Researcher: The target is a viral head decoration protein, and the site combines strands and loops, with polar backbone lying beside aromatic and aliphatic side chains. A binder has to cover the greasy surface while replacing the hydrogen bonds that water makes there. Ours is a nanobody, numbered sequentially rather than by an antibody scheme.

Target: MALGTMKYSEVSAPSDVEILYNSEYVGKALTLDSTAFTSGVCKAGTPMAADGKKAATSGESGSQTSTAVGVLLRDVYEDRPQGTIVIGGYINTAKAQAHSGVTVDAIAKAAMKNVVFM

Starting nanobody: QVQLQESGGGLVQAGGSLRLSCAASGRTSSILLIGWFRQAPGKEREFVAAIAWINGSTKYVDSVKGRFTISRDNSKNTVYLEMNSLKPEDTAVYYCGALVRFHPFFNSPEGYNYWGQGTQVTVSS

In silico complex, binder last:
Amino acid sequence: MALGTMKYSEVSAPSDVEILYNSEYVGKALTLDSTAFTSGVCKAGTPMAADGKKAATSGESGSQTSTAVGVLLRDVYEDRPQGTIVIGGYINTAKAQAHSGVTVDAIAKAAMKNVVFM
Amino acid sequence: QVQLQESGGGLVQAGGSLRLSCAASGRTSSILLIGWFRQAPGKEREFVAAIAWINGSTKYVDSVKGRFTISRDNSKNTVYLEMNSLKPEDTAVYYCGALVRFHPFFNSPEGYNYWGQGTQVTVSS
């Protein structure tokens, strides 16, 4: 299935942290679930599920699955829980991990079929 | 300009193994991904696997996961596709492609800017 509405951004660093390896990406709007916030914020670089929760990996060894559909592009705050997830594109792994504190697991990376972690 | 040359194809019995090579030359620093695609007679070219040039991150089509491994020799401009547990349905001409510019669908052949000439893989039952 083709990705949804494609969005290109020329605006450098809409947040203070650039998690993209390249400036181009395919984004999707997402309203974050109340469980996605830690101390009022969900950090850019966090893998997200379609229901607006943080992505989770579950199942037995050898058959694990992840709910990850994209990586949060910018910090989202709980009082305005609308954000953008990267569903296609190239993520700067070191910057995203350093900012979010999240290491995206291999099962989640595989689930995000159009996102490459550089 | 990037030039690609595939090698390593051949005839193999079902359950067997084969290793394909894709040698890249020219402006290889511009490469984002090397992808392997395959085309059976009368079919469209379909994605098999891709590897990120800079850090070796890999992607696979579901039908080859656990059987095929894409890799790159860090000291060479060569990408390998190790194919194990081969099945008759893996029979195709295998092509390597270089993606040098952003494309939202790296599993689509139209995103790839340079192609090799292909190498035949035939899996007999």

Modeller: All structures and effects here come from computation, not experiment. Initially, the nanobody's CDR2 hydrogen-bonds to target backbone between K109 and M118, while CDR3 lies against target residues including V26, Y90 and V116. Each variant is compared with the reference, meaning the best design so far.

Researcher: What does L33Y do in CDR1?

Modeller: It ranks lower than the start. Leucine only grazes target Y90, and the tyrosine cannot be placed reliably, so the contacts offer no explanation.

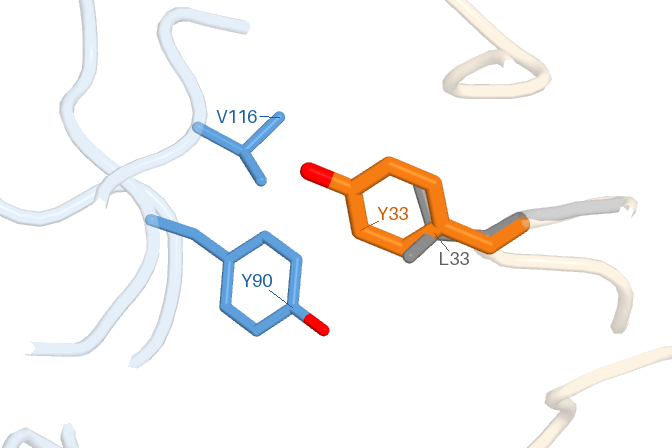
L33Y overlaid on the earlier pose near target Y90 and V116, with the old side chain gray, the new one orange and target residues blue. The close-ups each come from a single predicted structure, whose polar contacts are dashed; a bond that most other predictions lack is treated as absent in the text.

Researcher: And F106R, in CDR3?

Modeller: Predicted binding is weaker. Phenylalanine rests against target K113, N114 and V116. The arginine's position is uncertain, but a positive charge may be unwelcome beside a lysine and a valine.

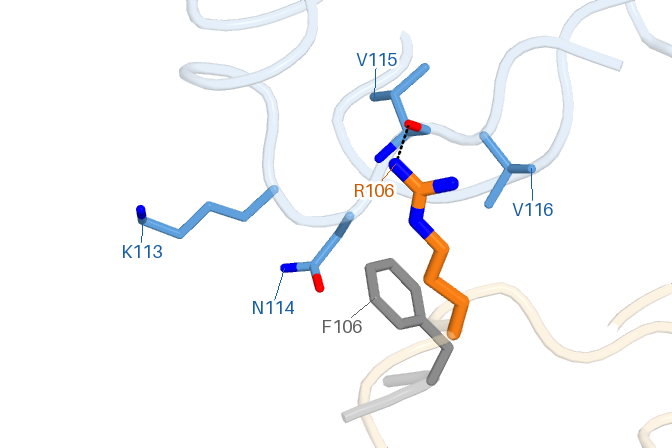
F106R with target K113, N114, V115 and V116.

Researcher: What about K59F, in CDR2?

Modeller: It is predicted to destabilize the complex. Lysine donates hydrogen bonds to the backbone of target K109, M112 and V115. The variant has no dependable structure, but a phenyl ring cannot supply those bonds in any orientation.

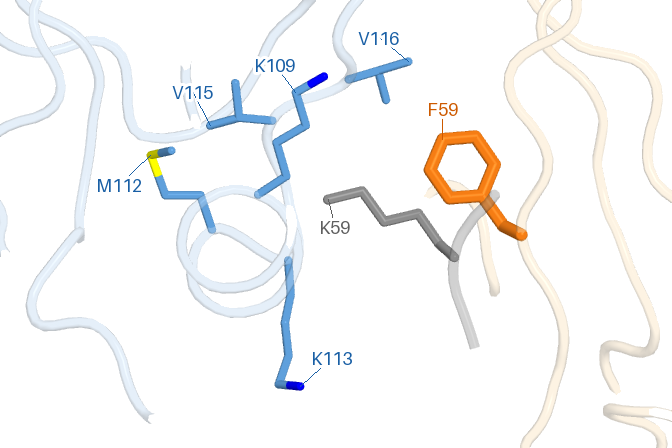
K59F with target K109, M112 and V115.

Researcher: How does L33D+N55D+P104K fare, spanning all three CDRs?

Modeller: It ranks lower. In the reference, binder N55 bonds to the backbone of target F117 and M118, binder P104 touches target V26, and binder L33 is near target Y90. Charges may be costly in these surroundings, but the new geometry is unresolved and no single mutation can be blamed.

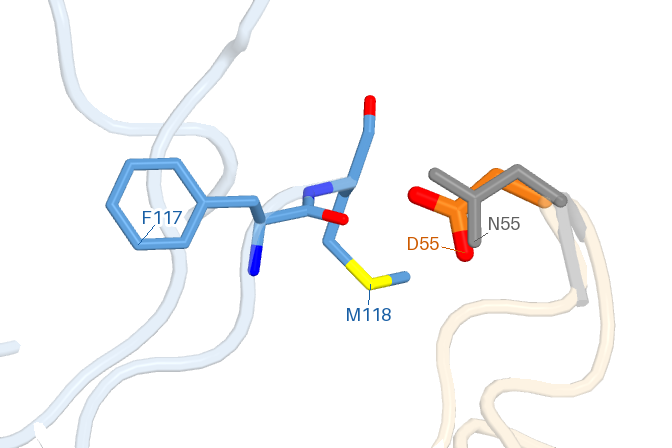
N55D overlaid on the earlier pose, with target F117 and M118.

Researcher: And N55D+K59R+P104W?

Modeller: The predicted effect is negative. This alters CDR2 side chains that bond to target backbone and replaces the compact proline beside target V26 with a bulky tryptophan. No trustworthy arrangement emerges, and the contributions cannot be separated.

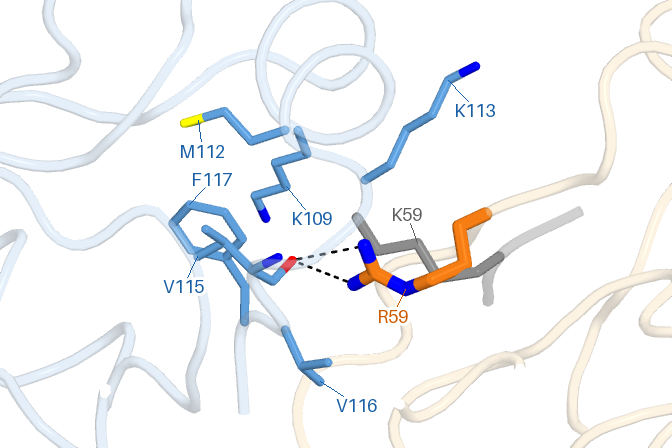
K59R with target K109, M112, K113 and V115.

Researcher: What happens with N55D+F105Y+F106V?

Modeller: It is expected to reduce affinity, so the start remains the reference. Binder F105, which brushes target N114, gains a hydroxyl, and position 106 loses the ring that meets target K113, N114 and V116. The new contacts are uncertain. These combinations all share N55D, but none isolates it.

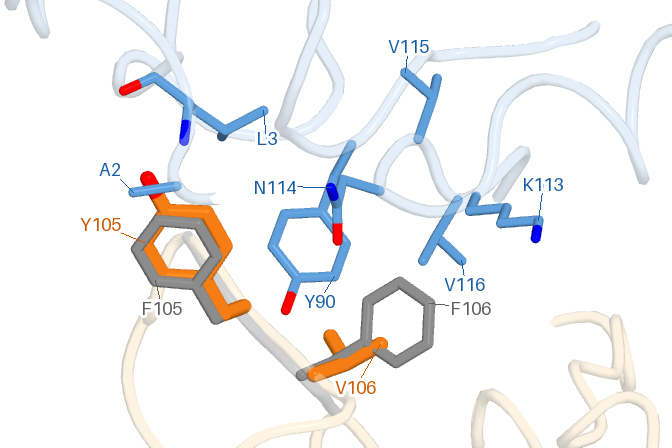
F106V and F105Y overlaid on the earlier pose, with target K113, N114 and V116.

Researcher: What about L32I, in CDR1?

Modeller: It ranks far higher and becomes the reference. Leucine hardly reaches target N22, whereas isoleucine nestles against target M118. Binder F102 gains target Y21 and M118 while losing Y25, and binder N55 loses its bond to the target M118 backbone. Moving the branch closer to the backbone seems to reorganize hydrophobic packing enough to outweigh that bond.

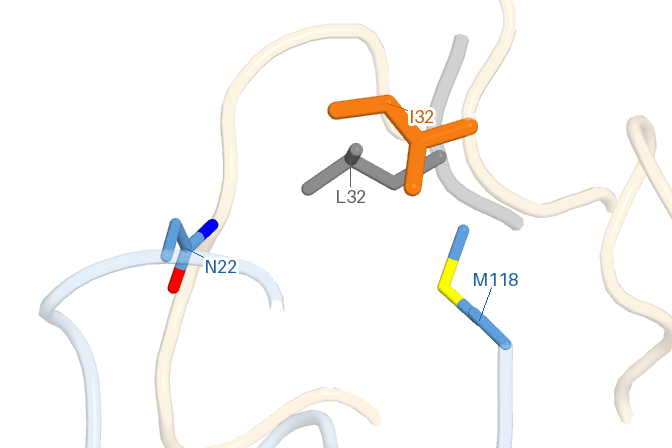
L32I with target N22 and M118.

Researcher: With I32 in place, what does N55R do?

Modeller: Predicted binding is much weaker. Asparagine bonds to the target F117 backbone and lies against M118. Arginine has no reliable placement; it can donate hydrogen bonds too, but may be too long here.

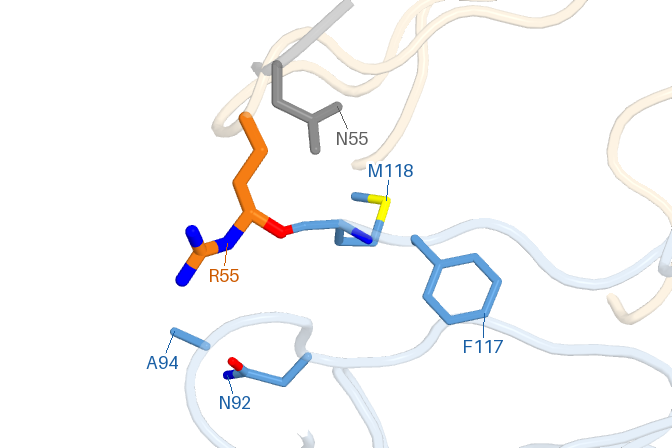
N55R with target N92, A94, F117 and M118.

Researcher: And N55D by itself?

Modeller: It ranks far lower. Its geometry is uncertain, but aspartate keeps asparagine's size while exchanging the amide donor for a negative charge. That suggests size alone is not enough beside the target F117 backbone.

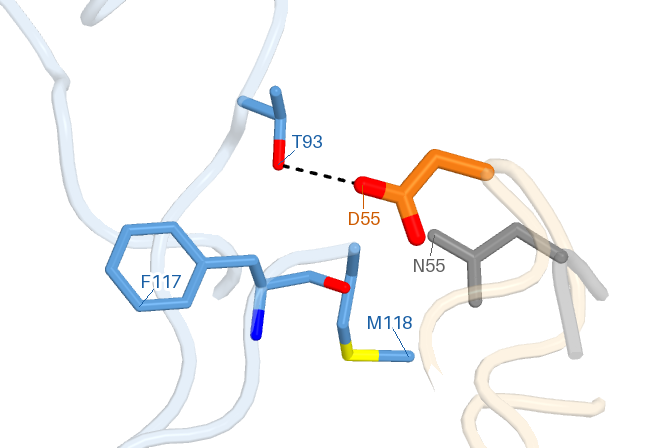
N55D with target T93, F117 and M118.

Researcher: How about F102S, in CDR3?

Modeller: It is predicted to destabilize the complex. The ring spans target Y21, N22, E24, Y90 and M118, while serine keeps only N22 and E24. Binder I32 also loses its packing against target M118. The lost hydrophobic coverage is the likely cost.

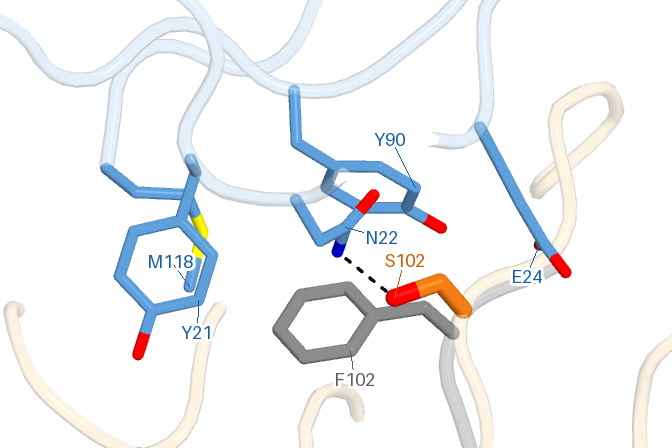
F102S with target Y21, N22, E24, Y90 and M118.

Researcher: What does N55Y give?

Modeller: The predicted effect is strongly negative. No credible pose shows what replaces asparagine's contacts with target F117 and M118. Together with arginine and aspartate, this suggests the position needs a compact, neutral hydrogen-bond donor.

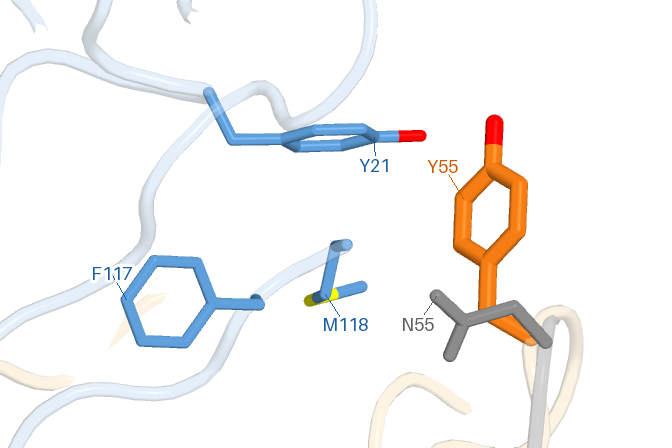
N55Y overlaid on the earlier pose, with target Y21, F117 and M118.

Researcher: And F106P?

Modeller: It is expected to enhance affinity, and joins I32 in the reference. Proline keeps phenylalanine's contacts with target N114 and V116. Binder P104 gains a backbone-to-backbone hydrogen bond with target G89, binder F105 settles against target N114, and binder N107 now bonds to N114 through its own backbone. Binder K59 and F102 lose packing with target V116 and M118, respectively. Proline restricts backbone rotation, so it may favor a loop shape that fits better.

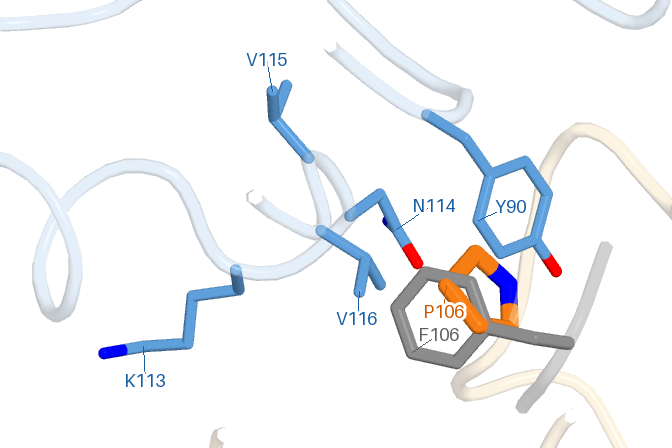
F106P with target Y90, N114 and V116.

Researcher: What about L99N, in CDR3?

Modeller: Predicted binding is essentially unchanged, and the reference stays. Leucine's marginal contact with target Y90 becomes a hydrogen bond, which perhaps only repays the cost of taking water off the amide.

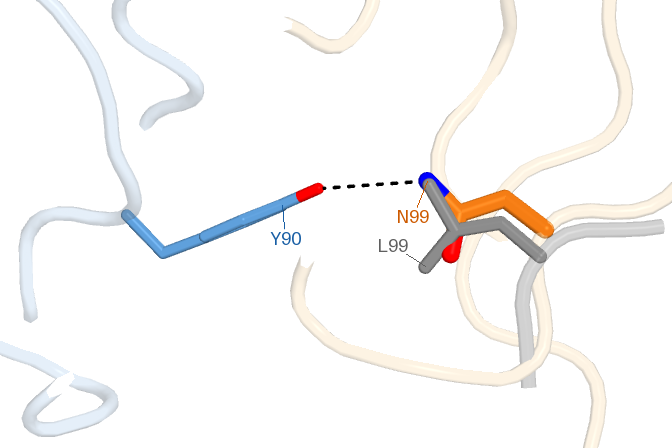
L99N with target Y90.

Researcher: And N107D, further along that loop?

Modeller: It is expected to reduce affinity sharply. Asparagine bonds to the target K113 backbone, and both touches and bonds to target N114. Aspartate cannot be positioned with confidence, but it lacks a side-chain donor and would plausibly repel a backbone carbonyl.

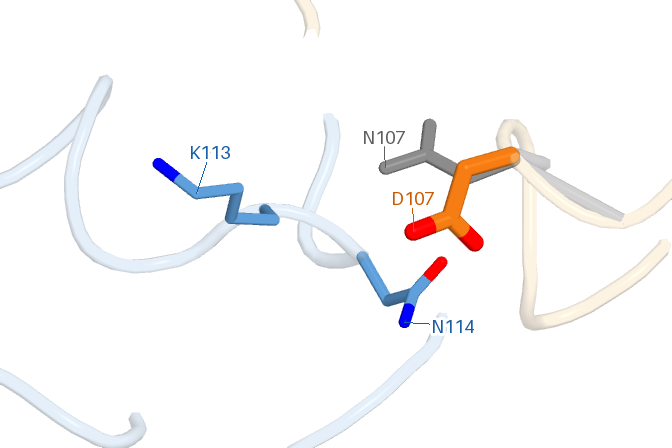
N107D overlaid on the earlier pose, with target K113 and N114.

Researcher: How does L33Y+F105L+P106K compare?

Modeller: It ranks far lower. In the reference, binder L33 skims target Y90 and V116, binder F105 meets target V26 and N114, and binder P106 covers target N114 and V116. The variant's structure is unclear. L33Y and a positive charge at 106 each ranked lower earlier, so either may contribute, while F105L is untested alone.

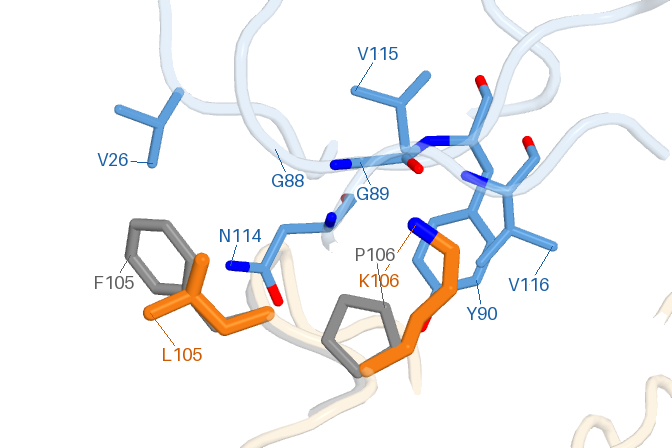
P106K and F105L overlaid on the earlier pose, with target V26, N114 and V116.

Researcher: What does S57D do in CDR2?

Modeller: The predicted effect is about neutral, and it is not kept. Aspartate retains serine's bond to the target F117 backbone and adds packing on that residue, while binder K59 regains target V116. Extra contacts evidently need not raise the ranking.

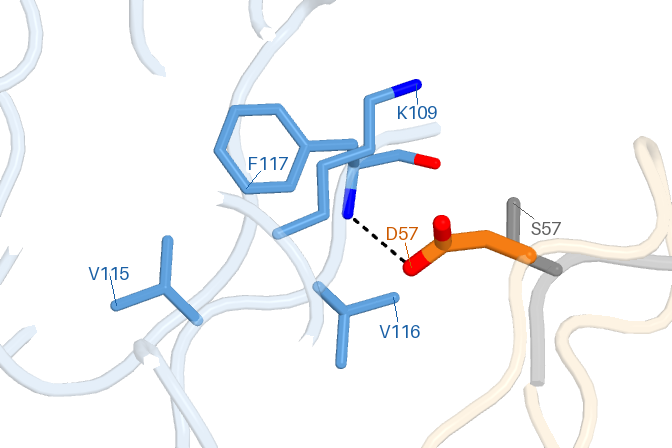
S57D with target K109, V116 and F117.

Researcher: And I32L+K59R+L99N?

Modeller: This is predicted to stabilize the complex and becomes the reference. By now I32 only grazes target Y90 and M118; the restored leucine packs against both and Y21. Arginine bonds to the backbone of target K113 and V115, where lysine reached K109, M112 and V115, and N99 again bonds to target Y90. Binder L33 gains packing on target V116, binder F102 trades target Y21 and N22 for Y25, and framework D62 loses its salt bridge to target K113. No mutation can take sole credit, though position 32 suggests that a side chain's fit depends on its neighbors.

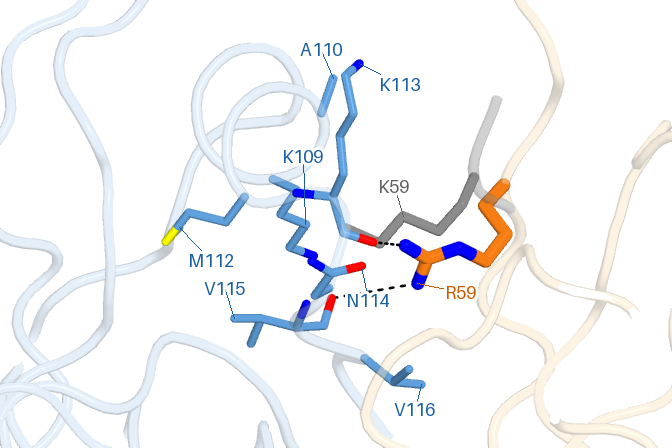
K59R with target K109, M112, K113 and V115.

Researcher: Which design is best overall?

Modeller: That one, which amounts to K59R+L99N+F106P relative to the start. It ranks far higher than the start, and its predicted interface is confident.

Final nanobody: QVQLQESGGGLVQAGGSLRLSCAASGRTSSILLIGWFRQAPGKEREFVAAIAWINGSTRYVDSVKGRFTISRDNSKNTVYLEMNSLKPEDTAVYYCGANVRFHPFPNSPEGYNYWGQGTQVTVSS

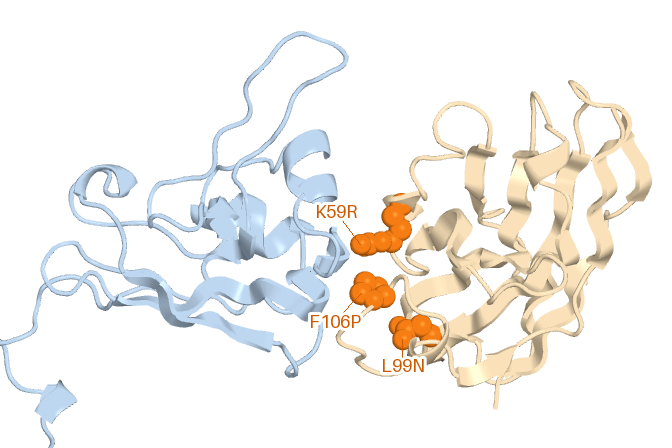
The final complex, with the target pale blue, the binder pale orange, and the K59R, L99N and F106P side chains as orange spheres.

Researcher: So what does this target want from a binder?

Modeller: The predictions favor hydrogen bonds to the target backbone from K113 to F117. On the binder, that means asparagine at 55, a small polar residue at 57, where aspartate is tolerated, and a long donor such as lysine or arginine at 59. They also favor hydrophobic cover over target Y21, Y90 and M118, supplied by aliphatic binder residues at 32 and 54 and an aromatic ring at 102. Against target N114 and V116, proline is the preferred residue among those tried at binder 106, with F105 alongside. Binder N99 and the H103 backbone bond to target Y90, although L99N alone makes little difference.

The predictions disfavor arginine, aspartate or tyrosine at binder 55, aspartate at 107, aromatic replacements at 33 or 59, serine at 102 and positive charge at 106.